Engineer: The target is GTP pyrophosphokinase from Acidobacteriota.

Target sequence: MLAILRAATFAASAHVGQTRKGLPDPYINHPLRVAHLAAQAELGEDAVVAALLHDVVEDTTLTWDDLRLAGFTERAIALARLLTKWWESGDDDNERDKATYYARILADRDATLLKLLDRTDNLQDLVRIVAARRDFAEKYLKKTRREFAPLLERCDNTYVLQAFRERLTALESALDRRR

Starting minibinder: MKITREEYREEKYRIRKMLRRLFRNGVSPALANAIINAYRIIIAYLRSHISDDDDDDDDDDEDDDEFIAELRRMQ

Analyst: All structures and binding changes here are computed predictions, not measurements.

Engineer: What does E11D+I35A do to the starting binder?

Analyst: Predicted affinity stays about the same, so the starting design is kept. On binder helix 1, Glu11 only grazes target Met1, and Asp11 has no lasting contact. On helix 2, Ile35 rests against target Leu5, which the smaller alanine hardly reaches. That contact appears dispensable.

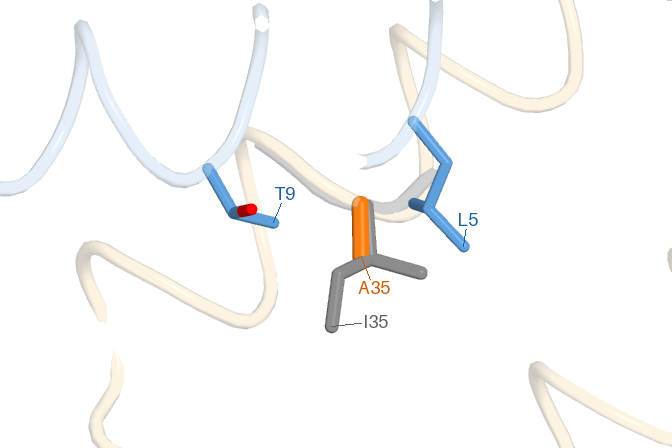
I35A beside target Leu5 and Thr9, with the old side chain gray, the new one orange and target residues blue. The close-ups each come from a single predicted structure, whose polar contacts are dashed; the text follows the consensus of the predictions, so the two can differ.

Engineer: How about L19Q+L22I+L31F+A34G?

Analyst: This step is expected to reduce affinity greatly and is dropped. Binder Leu19 and Leu31 normally lie against target Leu5 and Thr9, while Leu22 and Ala34 make slight contact. The variant cannot be placed reliably, so its contacts are unknown. Polar glutamine beside a leucine or helix-loosening glycine could hurt, but no mutation is isolated.

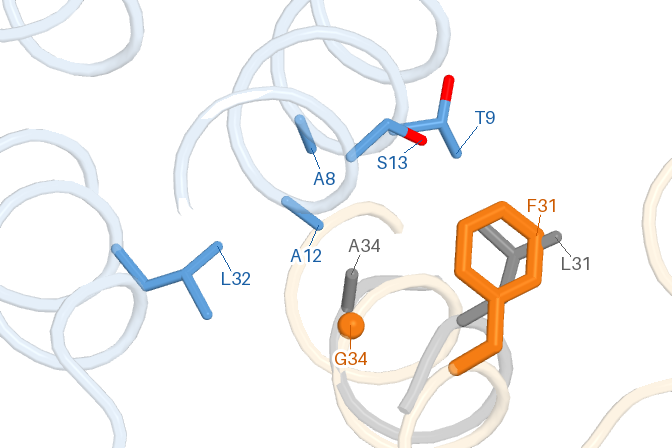
L31F and A34G, overlaid on the earlier design's pose, near target Ala8, Thr9, Ala12 and Leu32.

Engineer: What happens with I42L+H49N, both on helix 2?

Analyst: The variant is predicted to bind far more weakly. Binder Ile42 touches target Met1 and Ile4, whereas leucine keeps only Ile4, and Asn49 gives up the histidine's contact with target Glu42. Binder Ile35 also leaves target Leu5, and binder Ser48 loses its hydrogen bond to the target's Ala39 backbone. Such scattered losses suggest the whole helix sits less well.

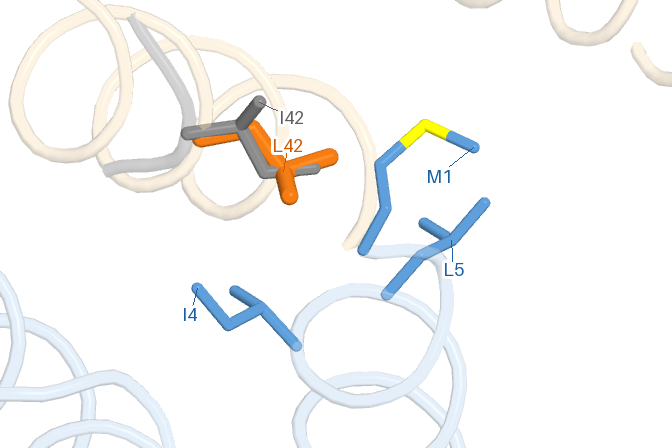
I42L with target Met1, Ile4 and Leu5.

Engineer: And E6R+L31M?

Analyst: This pair is expected to enhance affinity and gives the best design so far. Binder position 6, on helix 1, has no stable contact before or after, and Met31 meets target Thr9 as leucine does. The contacts don't explain the gain. Flexible methionine might fit better, or arginine might usefully offset the binder's negative charge.

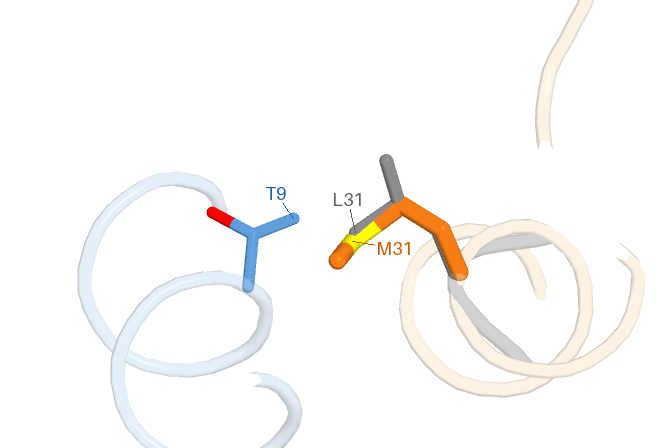
L31M next to target Thr9.

Engineer: With those two carried forward, what does I15L+N37A do?

Analyst: It leaves predicted affinity essentially unchanged and is not adopted. Leu15 on binder helix 1 loses the isoleucine's contact with target Met1, while Ala37 touches target Leu32 as asparagine does, suggesting the amide is unnecessary. Binder Ile35 picks up target Thr9, and binder Ile42 picks up target Leu5, with no net benefit.

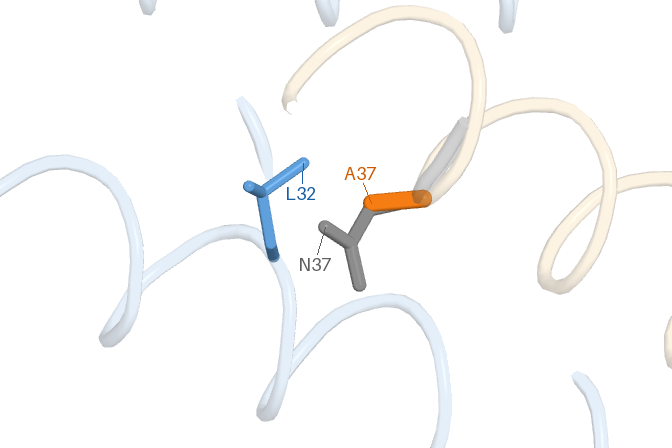
N37A next to target Leu32.

Engineer: What comes of L22F+I41V?

Analyst: Weaker binding is predicted, so the pair is set aside. Binder position 22 only skims target Leu5 either way. Binder Val41, one carbon smaller than isoleucine, keeps target Ile4, Ala35 and His36 but loses Leu32. Target Leu5 trades binder Ala38 for Met18, and binder Met31 and Ile35 gain target Ala12 and Thr9, respectively. Either mutation could be responsible.

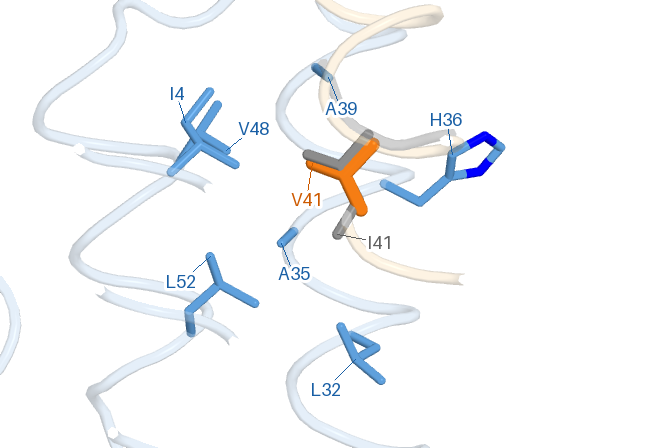
I41V among target Ile4, Leu32, Ala35 and His36.

Engineer: How does R40Y+I42V fare?

Analyst: It is expected to reduce affinity. Binder position 40 stays at the fringe of target His36, and Val42 still reaches target Met1 and Ile4, while binder Ile35 shifts from target Leu5 to Thr9. Valine may fill the space less well, or tyrosine may be awkward, but the contacts don't settle it.

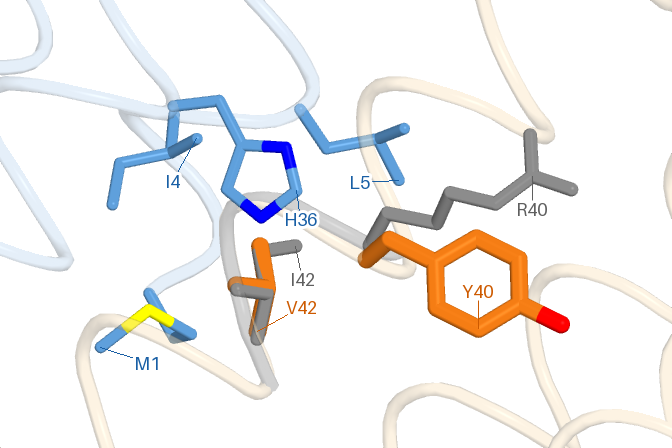
I42V and R40Y with target Met1, Ile4, Leu5 and His36.

Engineer: What about A38K+I42D?

Analyst: This design is predicted to bind much more weakly. Binder Ala38 lies against target Leu5, and Ile42 against target Met1 and Ile4. No dependable pose emerges for the variant. A likely reason is that both mutations bring charges to a hydrophobic patch, where they would shed water with little compensation.

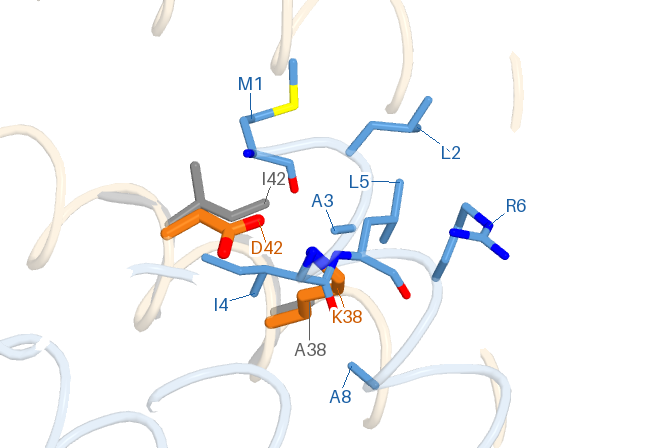
A38K and I42D, overlaid on the earlier design's pose, near target Met1, Ile4, Leu5 and Ala8.

Engineer: What does the step E11G+L22M+A34V+I41V give?

Analyst: It is predicted to bind more tightly and becomes the best design so far. On binder helix 2, Ala34 only brushes target Ala8, Ala12 and Leu32, but Val34 settles against Ala8, Ala12 and Ile28. Small target alanines plausibly leave room for its extra methyl groups.

Binder Gly11 has less contact with target Met1 than glutamate, Met22 remains marginal at target Leu5, and Val41 again loses target Leu32. Target Leu5 now meets binder Ile42 instead of Ile35 and Ala38. Val34 is an attractive explanation, but the gain belongs to the four mutations together.

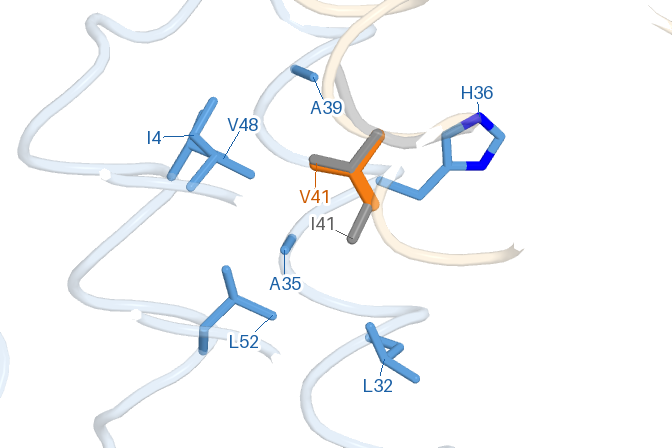
I41V surrounded by target Ile4, Leu32, Ala35 and His36.

Engineer: On top of those four, what does I15L+N37A do?

Analyst: No real change in affinity is expected. This time binder Leu15 makes fuller contact with target Met1 than isoleucine does, and Ala37 still meets target Leu32. The pair is neutral in both backgrounds and again is not kept.

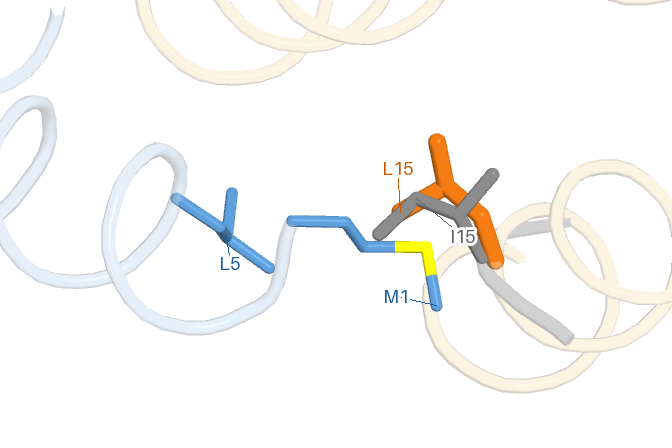
I15L with target Met1 and Leu5.

Engineer: And R9L+M18E, on helix 1?

Analyst: Predicted binding holds level. Binder position 9 has no steady partner in either form. Binder Met18 covers target Leu2 and Leu5, which glutamate only grazes. This site may tolerate a charge because the side chain can turn toward water.

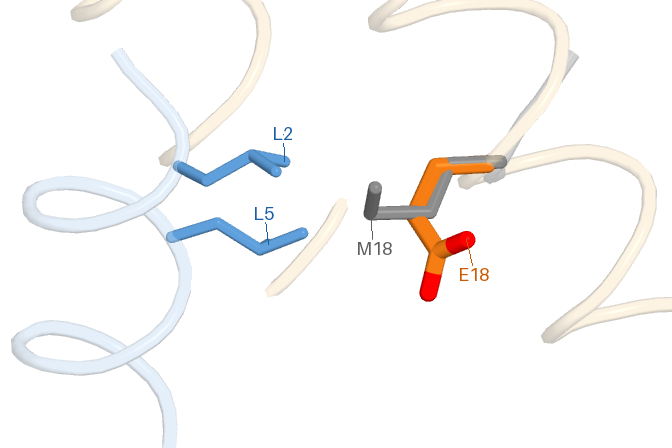
M18E with target Leu2 and Leu5.

Engineer: What is the outcome of G11E+M31F+R40Q+I42F?

Analyst: It is expected to reduce affinity sharply. Binder Ile42 touches target Met1, Ile4 and Leu5, but phenylalanine retains only Met1. The other binder positions change less: Glu11 loses a faint contact with target Met1, Phe31 keeps target Thr9, and Gln40 still skims target His36. The ring at 42 may be too bulky, although Phe31 also appears in an earlier large loss.

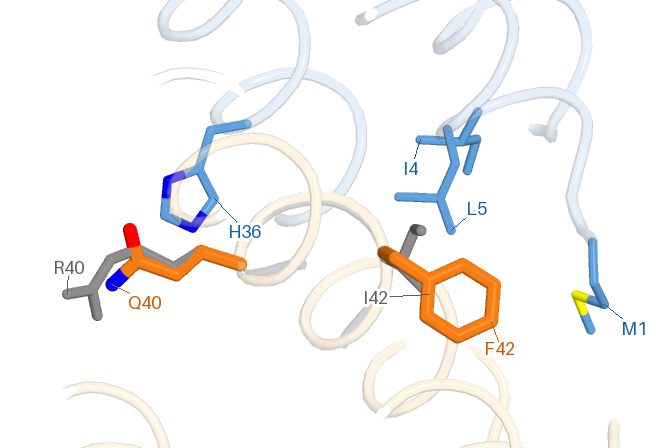
I42F and R40Q with target Met1, Ile4, Leu5 and His36.

Engineer: How about I15L+D57P?

Analyst: The variant is predicted to bind about as tightly as the best design so far. Binder Leu15 loses the isoleucine's slight contacts with target Met1 and Leu5. Binder position 57 has no stable contact either way and sits in a loop, where proline is usually easier to accommodate than in a helix.

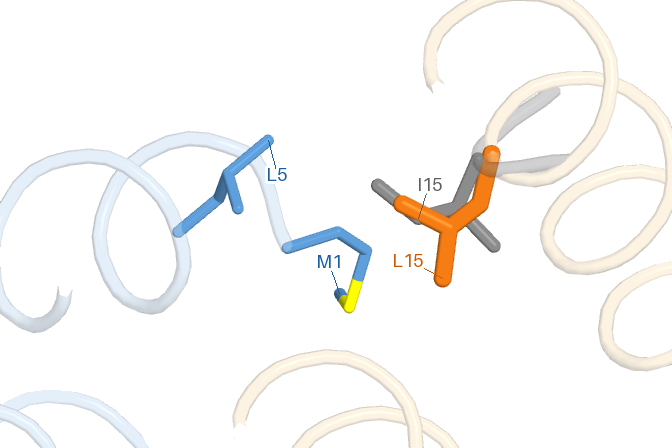
I15L near target Met1 and Leu5.

Engineer: What does R14A+V41I do?

Analyst: Expected affinity hardly moves. Trimming binder Arg14, on helix 1, removes most of its contact with target Met1. Binder Ile41 regains target Leu32, and Ala38 returns to target Leu5. These effects may cancel, or each may be small.

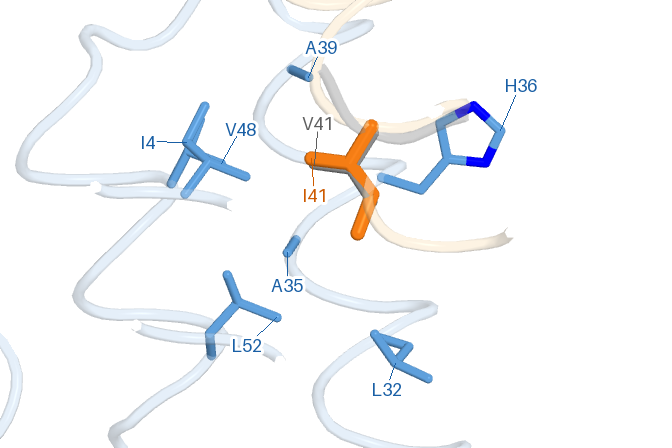
V41I among target Ile4, Leu32, Ala35 and His36.

Engineer: And M18E+I42V?

Analyst: Little difference in binding is predicted. Binder Glu18 loses target Leu2 and only brushes Leu5. Val42 keeps just target Ile4, while binder Ile15 moves against target Leu5, perhaps compensating. Valine at 42 is therefore tolerable here, so its earlier loss may reflect R40Y or the different background.

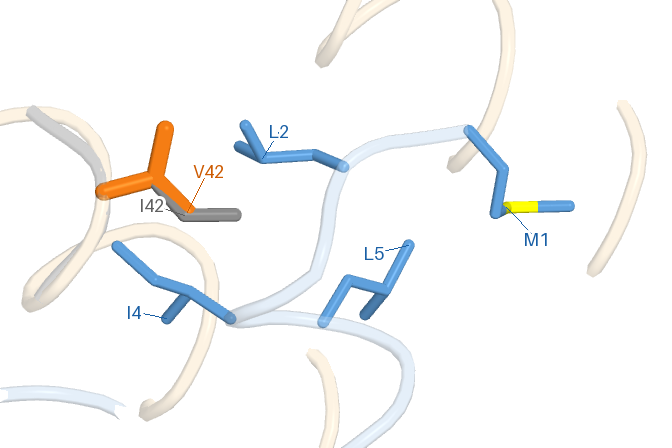
I42V with target Met1, Leu2, Ile4 and Leu5.

Engineer: What follows from R14E+I15F+L19I+A44K?

Analyst: Far weaker binding is predicted. Beforehand, binder Arg14, Ile15 and Leu19 sit around target Met1 and Leu5, and Ala44 on helix 2 lightly touches target His36, Ala39 and Gln40. The variant has no trustworthy pose. Crowding by phenylalanine or lysine, or the charge reversal at 14, could each contribute.

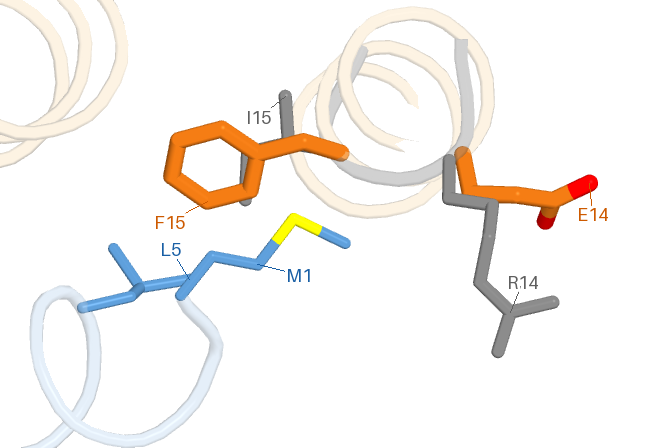
I15F and R14E, overlaid on the earlier design's pose, near target Met1 and Leu5.

Engineer: How does M18E+M31L+V41I+R47K compare?

Analyst: It is expected to leave affinity much as it is. Binder Glu18 keeps target Leu2 but loses Leu5, and Leu31 draws back from target Thr9. Binder Ile41 adds target Leu32, while binder Ile35 and Ala38 regain target Leu5. Position 47 has no lasting contact either way. Methionine at 31 thus seems inessential in this combination.

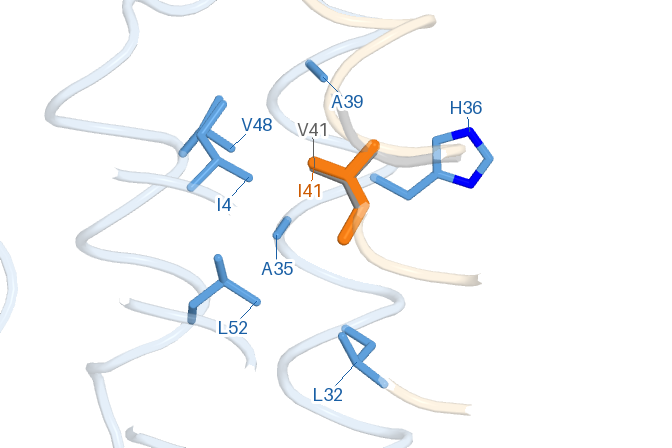
V41I beside target Ile4, Leu32, Ala35 and His36.

Engineer: What about L19I+R40A?

Analyst: Predicted affinity is similar, and neither mutation is kept. Binder Ile19 touches target Leu5 less than leucine does, while binder Ile15 gains that contact. Ala40 skims target His36 like arginine, suggesting the long charged side chain adds little. L19I alone is unlikely to explain the large loss in its earlier combination.

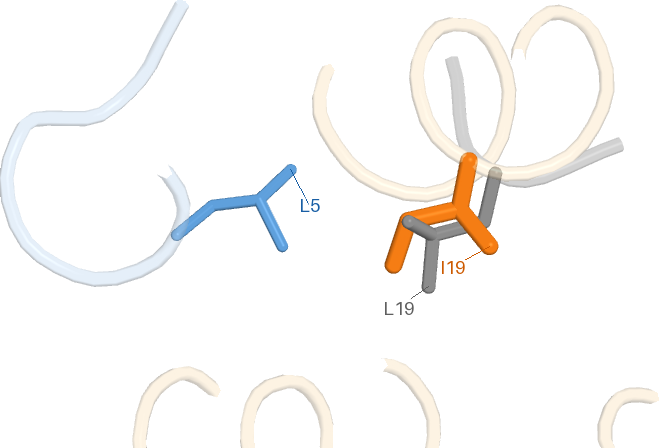
L19I next to target Leu5.

Engineer: Which design is best overall?

Analyst: The one combining E6R+L31M with E11G+L22M+A34V+I41V. It is predicted to bind more tightly than the start, with a confidently modelled interface.

Final sequence: MKITRREYREGKYRIRKMLRRMFRNGVSPAMANVIINAYRVIIAYLRSHISDDDDDDDDDDEDDDEFIAELRRMQ

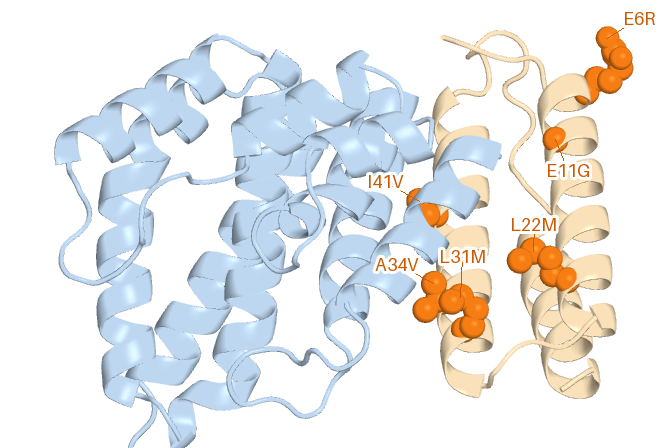
The final complex, with the target pale blue, the binder pale orange and side chains that differ from the start as orange spheres.

Engineer: So what does this target want from a binder?

Analyst: The predictions favor a helix with modestly sized hydrophobic side chains. Binder Val34 fits against target Ala8, Ala12 and Ile28, and valine or isoleucine at 41 meets target Ile4, Ala35 and His36. Binder Ile42 covers target Met1, Ile4 and Leu5, while Met31 lies on target Thr9. From helix 1, binder Arg14, Met18 and Leu19 border target Met1, Leu2 and Leu5, though each tolerates some substitution.

The best design also keeps binder Tyr45 against target Ile4, Gly44 and Glu45, and the hydrogen bond from binder Ser48 to the target's Ala39 backbone. Target Glu42 touches binder Ser48 and His49 and forms a salt bridge with binder Lys2. None of these contacts is tested alone.

The predictions disfavor combinations that put charges at binder positions 38 and 42, leucine or phenylalanine at 42, phenylalanine at 15 or 31, glutamine at 19, glycine at 34 or lysine at 44, though individual blame is uncertain. They favor keeping the middle of helix 2 compact and nonpolar where it faces the target, with charges left to the edges.